The starting design, a 70-residue minibinder, lay against an acetyltransferase from Pseudomonadota, with its second strand, its first helix and nearby loops resting on a surface made mostly of target loops.

Target sequence: MNNQPIVVPNGLLIIGFGGHARSVADVALSIGVKSLCFIDENARDGEEFCSFPVKKMFDFDLGADWAAFPASGDNHKRAQQFQWLQSRFIPIATLISSRATIGVGSVIGAGSFIGHHAHIGPMAEIGTGCIINTGAIVEHECVIEEFCHVSVGSTIAGRSTLGARGFIGAGATVIDAITIVSDVTIGAGGCVPRHLTESGVYTGVPVRRVRR

Starting binder: MKLVRQLPFSPFEFEGFRMEAWQLDDGKVAILLFKKEKGKFKLKKEIIKGSDVTLKEIMKEFKDFVEENR

This is the structural model for those sequences.
């Protein structure tokens, strides 16, 4: 029962209009959201996405059954968007593609995005405001802490932990039973075969820390 | 009262307060309001609304609760 599709809001206020915000919009529309509005300080006058408005500022009242969504691809900025929405008592959606597969007993934190073809393994815990992007795999019993981004086509094997604000680059692989501390970035295609105990950027196969 | 399913924007947390919104078995909505005390969220208030309650109305109940108990 707890893995039933979540009832979607009628409208969605998307905070940001970058690449991830467009993916958010696509998933939202695909699961039945009827209306969108984007907020981005760089919006042009009259800008639209699929006939939905892109506005510079949120200076209007939301409809009665609207929610918002923090849609920056940047983990720190997305955390700020989430906190801003909370402080305004604006309901924050959790967006799960109907094309994602969600394992039994898993938990998905508020404000998270689970993209098309993503897989969340059984008993995995996904924190607040995470991005589990298109085709990403987070396997059984993983712990993904808040405001992480597990990017397109990447894989985190079972019982691994990704610390807060972690970024797993496109196509990267983390083996099973690995702990990665907070504020780690794994470059695209990287392979993590051991615990990472220091924050920073890691690239390669196997990954090595880039510049301390 | 029997809690059937949690609504999509639930739970919502702010500054040591938590709201849960649940559909009941008669179609009504229960709004459960918690305050964190000694590291645990403790239920302080329960509000029952009709099936037509809006997200905006639910959030107003939580906002009022936070302001009253801050």

All structures were computed, as was every gain, loss or preservation of binding; nothing was measured. Binder residues F12, F14, M59, F62, K63 and V66 gathered around target F89. Binder F9 touched target P91, binder P8 met target V7, and the start of the helix hydrogen-bonded to target A64 and D65. Each variant was made from the best design at the time, called the parent.

The first variant was F14A/L55F. In the parent, F14 lay against target Q86, S87 and F89, while L55 touched target P91 and made a backbone hydrogen bond to target D65. The pair was predicted to hurt binding. The binder shifted: A14 found no lasting contact, F55 met target V8, P9 and D65, and binder F9 left target P91. Either the lost ring or the added bulk could have been responsible.

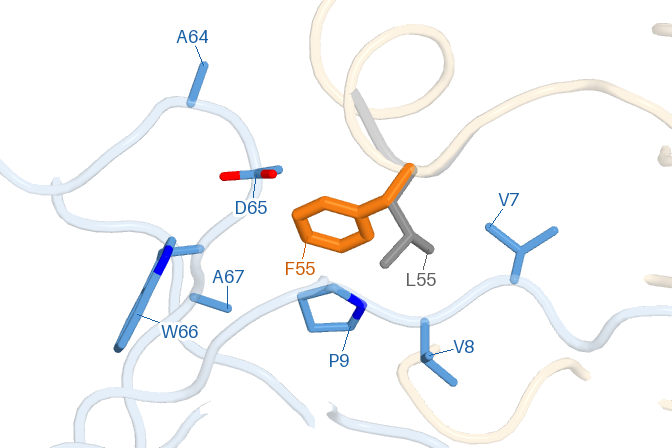
L55F near target V8, P9 and D65, with the old binder laid onto the new pose (old side chain gray, new orange, target residues blue). Here and below, any dashes link polar atoms that lie close in one sampled model; the text follows the consensus of the predictions, so the two can differ.

F14Y added a hydroxyl to the ring lying on target Q86, S87 and F89. So edited, the binder was expected to bind just as strongly. Tyrosine kept the same partners, suggesting that the ring did the work. The parent was retained.

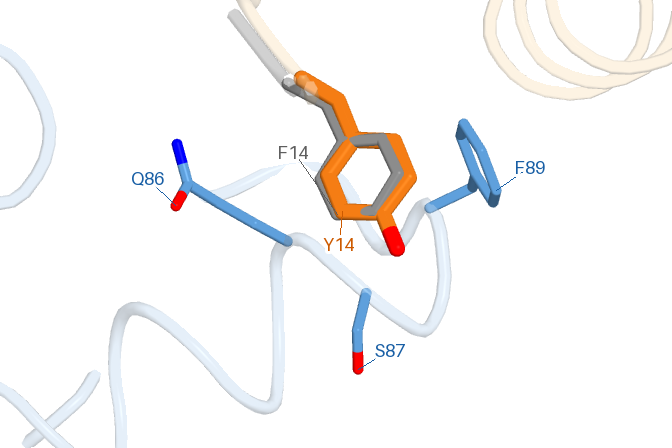
F14Y beside target Q86, S87 and F89.

F12Y made the same change to a ring that touched target Q86, F89 and I90. Predicted binding was comparable. Y12 also reached target P91 and I92 and hydrogen-bonded to the backbone of target I90, while binder P8 gained a backbone bond to target T94. These gains may only have repaid the cost of taking the hydroxyl out of water, and F12 stayed.

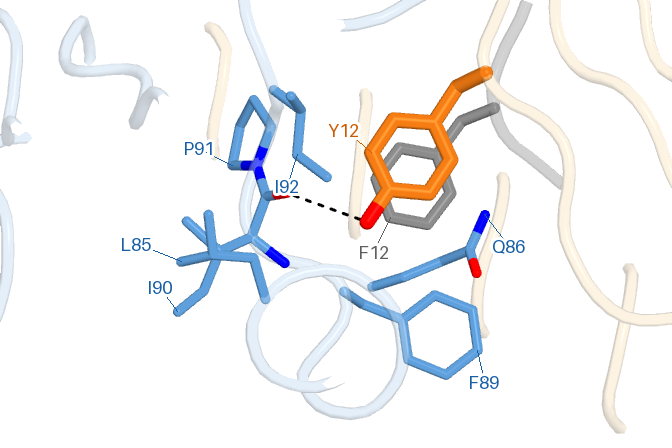
F12Y among target Q86, F89, I90, P91 and I92.

T54I replaced the threonine just before the helix, which rested on target A64. It made modelled binding weaker. Isoleucine only grazed that alanine, and binder K56 no longer packed against it. A small polar residue probably suited the entry to the helix better.

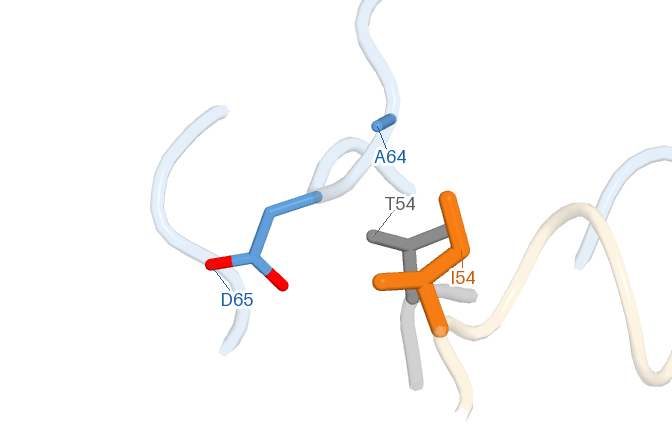
T54I next to target A64 and D65.

F14K exchanged the ring on target Q86, S87 and F89 for a flexible, charged chain. This variant was expected to bind less tightly than the parent. The binder moved, and lysine merely brushed target F89. Given the tolerance of tyrosine, the position appeared to need a broad aromatic face.

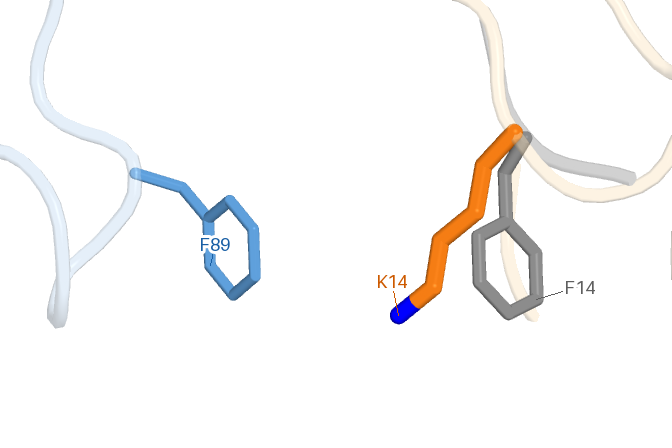
F14K near target F89, with the old binder laid onto the new pose.

E13K/L55R altered two residues whose backbones bonded to target Q86 and D65, respectively; L55 also touched target P91. The pair was computed to hurt binding severely. The binder could not be placed reliably, so no contacts could be read. A charge beside the nonpolar proline was a plausible cause, but the charge reversal at binder position 13 could not be excluded.

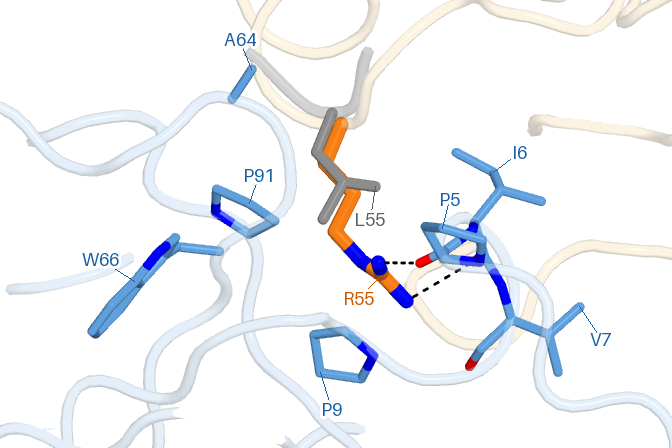
L55R with target residues including P9, A64, W66 and P91.

K56R changed a helix residue that lay on target A64 and shared a backbone hydrogen bond with it. With this substitution, the binder was predicted to bind more strongly. Arginine preserved both interactions and added a hydrogen bond to the backbone of target L62. Its guanidinium group, with longer reach and several donors, may have engaged this loop better than an amine could. The variant became the parent.

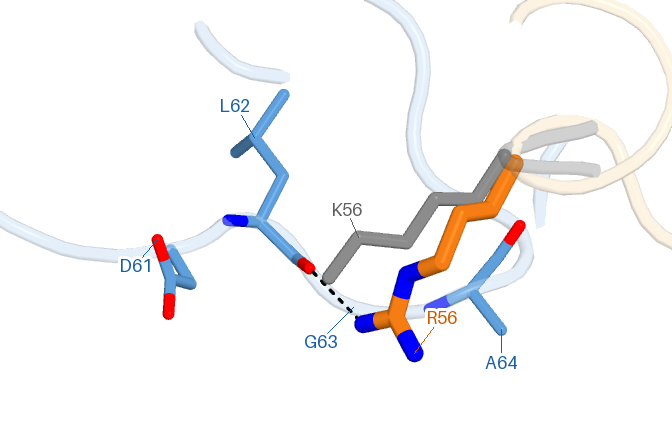
K56R along target D61, L62, G63 and A64.

P8Q replaced the loop proline that touched target V7 and bonded through its backbone to target T94. Binding was predicted to be comparable. Glutamine spread over target I6, V7, P9 and A93 and hydrogen-bonded to the backbone of target T94. The wider contact perhaps only offset the loss of proline's rigidity, and the change was not kept.

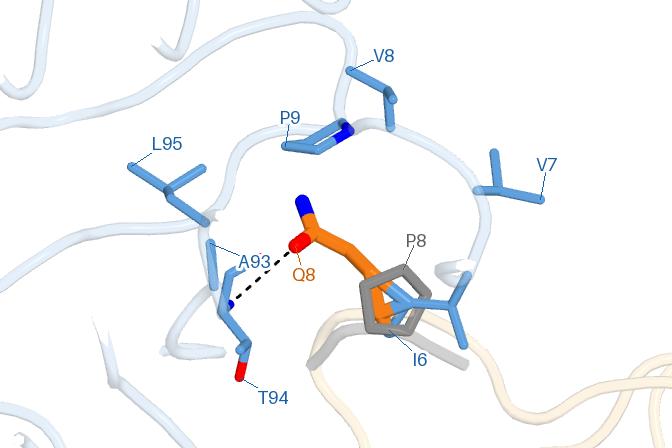
P8Q among target I6, V7, P9, A93 and T94.

L55I reshaped a side chain that sat against target D65, A67 and P91, its backbone bonded to target A64 and D65. The substitution made computed binding much stronger. Isoleucine retained the bonds and traded target A67 for target P9. Elsewhere, binder L7 and P11 reached target V7 and A110, respectively, while binder F14 lost target Q86. Because the two side chains are isomers, the gain probably came from shape, with a branch nearer the backbone fitting better between the target prolines. I55 was carried forward.

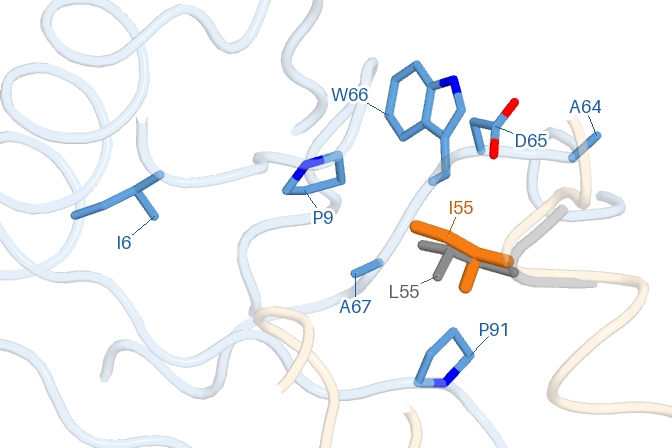
L55I amid target P9, A64, D65, A67 and P91.

P8Q/R56K replaced the proline at target V7 and T94 and the arginine at target L62 and A64. This variant was expected to bind less tightly than the parent. Q8 formed backbone bonds with target V7 and T94, and K56 kept all of arginine's contacts, even the bond to target L62, so the contacts did not explain the loss. The earlier single substitutions made the return to lysine the likelier cause, although neither change was isolated in this parent.

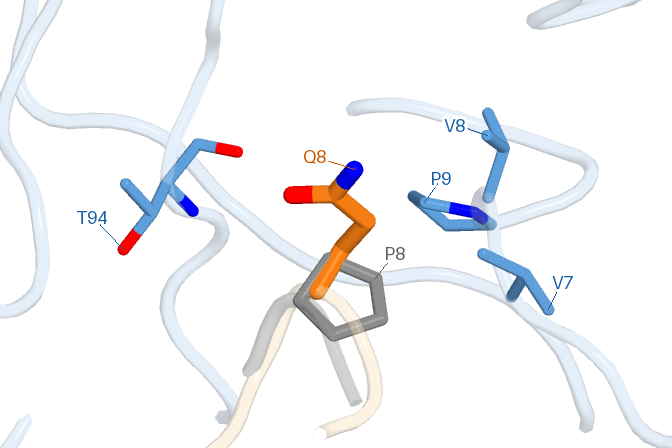
P8Q beside target V7, V8, P9 and T94.

V66L enlarged a helix residue bordering target F89. It neither helped nor hurt predicted binding. Leucine touched the same ring, and binder F14 regained target Q86. Either aliphatic side chain seemed sufficient, and valine remained.

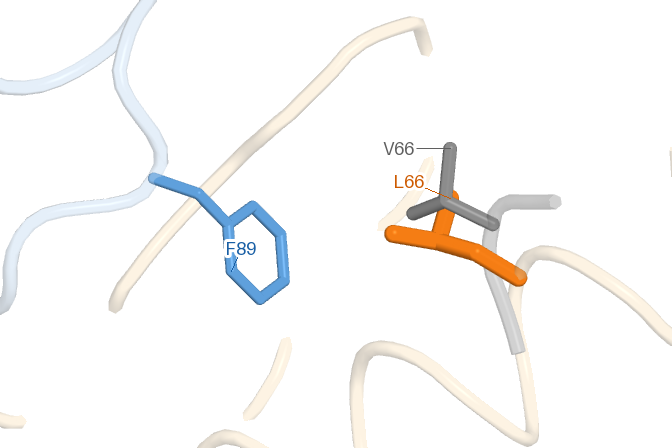
V66L against target F89.

F14Y was tried again, in a parent whose F14 touched target S87 and F89. The edited binder was expected to hold just as strongly. Tyrosine reached target Q86 as well, but the two rings again appeared interchangeable, and the parent stood.

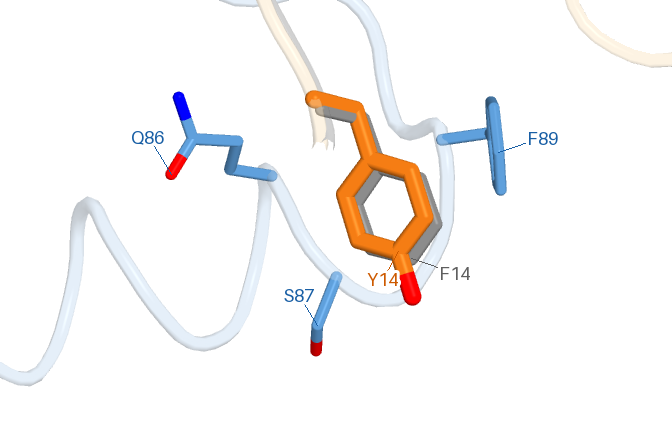
F14Y with target Q86, S87 and F89.

L7Y/P8S changed adjacent loop residues that both lay on target V7, the proline also bonding to the backbone of target T94. Predicted binding was better. Y7 stayed on target V7, while S8 touched target A93 and made backbone bonds to both target V7 and T94. Binder R5 and Q6 also engaged target V7, the latter backbone to backbone, though binder P11 left target A110. Serine has the amide hydrogen that proline lacks, which may have helped the chains pair like strands, but the credit could not be divided between the substitutions. Both entered the parent.

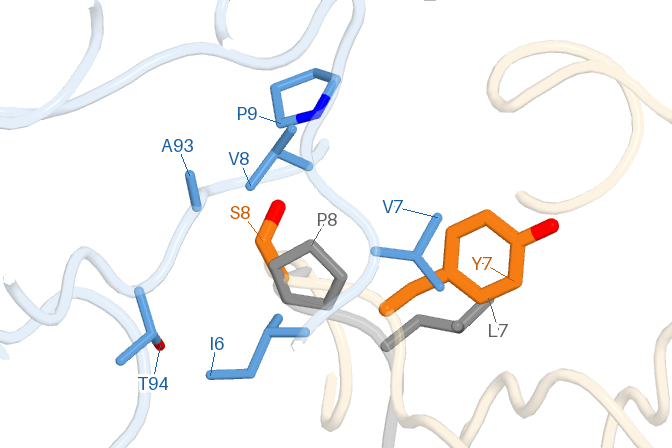
L7Y/P8S alongside target I6 to P9, A93 and T94.

F12R put a charge in place of the ring that spanned target Q86 and F89 through I92. It made modelled binding far weaker. No dependable arrangement of the complex emerged. Since tyrosine had been tolerated, this largely nonpolar patch probably required an uncharged ring.

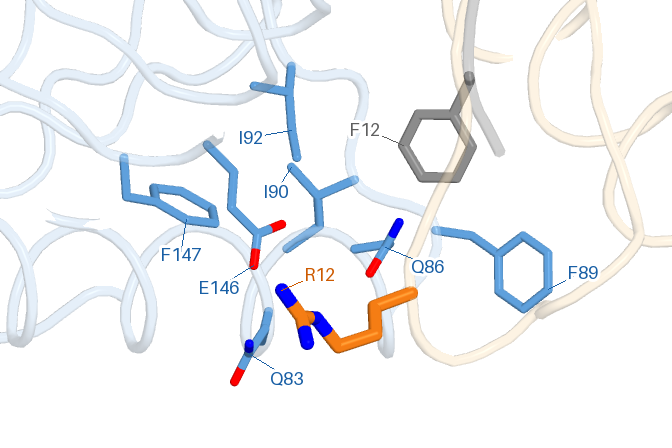
F12R laid onto the parent's pose, near target Q86, F89, I90 and I92.

K63R altered another helix residue flanking target F89. The variant was expected to bind as well as the parent. Arginine kept that contact and added none, so the hydrocarbon stem of either residue presumably served. Lysine was retained.

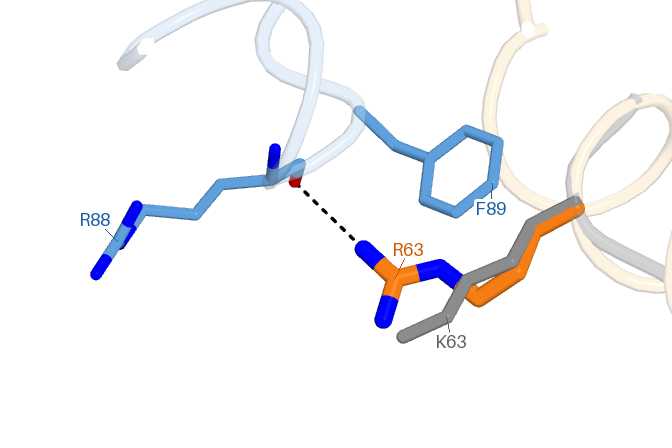
K63R near target R88 and F89.

S8L replaced the serine that touched target A93 and paired with the backbones of target V7 and T94. It was predicted to hurt binding greatly. The backbone bonds survived, but leucine lay on target I6, V8 and P9 instead of A93. Glutamine had been tolerated in an earlier parent, so the fault may have been leucine's branched, nonpolar bulk more than its length; the contacts alone did not explain so large a loss.

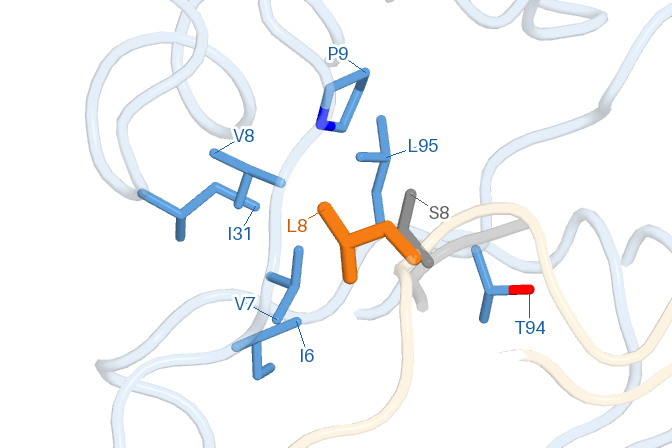
S8L among target I6, V7, V8, P9 and T94.

The best design was L7Y/P8S/L55I/K56R, which had a confidently modelled interface and was predicted to bind far better than the starting design.

Final binder: MKLVRQYSFSPFEFEGFRMEAWQLDDGKVAILLFKKEKGKFKLKKEIIKGSDVTIREIMKEFKDFVEENR

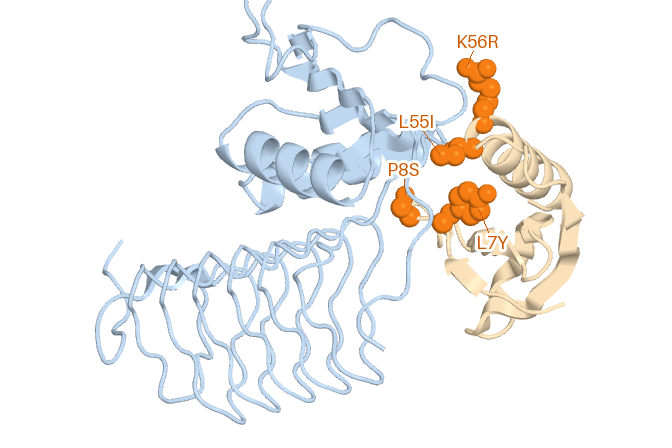
The final complex, with the target pale blue, the binder pale orange and the side chains that differ from the start as orange spheres.

Overall, the predictions favored a binder with a nonpolar center and hydrogen-bonded edges. At the center, they favored aromatic rings at binder positions 12 and 14, either phenylalanine or tyrosine, with binder F9, M59, F62, K63 and V66 completing the cover over target F89 and P91. At the start of the helix, they favored threonine at 54, isoleucine at 55 between target P9 and P91, and arginine at 56 against the target loop from L62 to A64. At the other edge, they favored tyrosine at 7 together with a small serine at 8, in a binder segment paired with the backbones of target V7 and T94.

The predictions disfavored a positive charge in place of either central ring, isoleucine at binder position 54 and leucine at 8. Phenylalanine and arginine at 55 were also suspect, although each was tried only alongside another substitution. Additional contacts alone were no assurance of better predicted binding.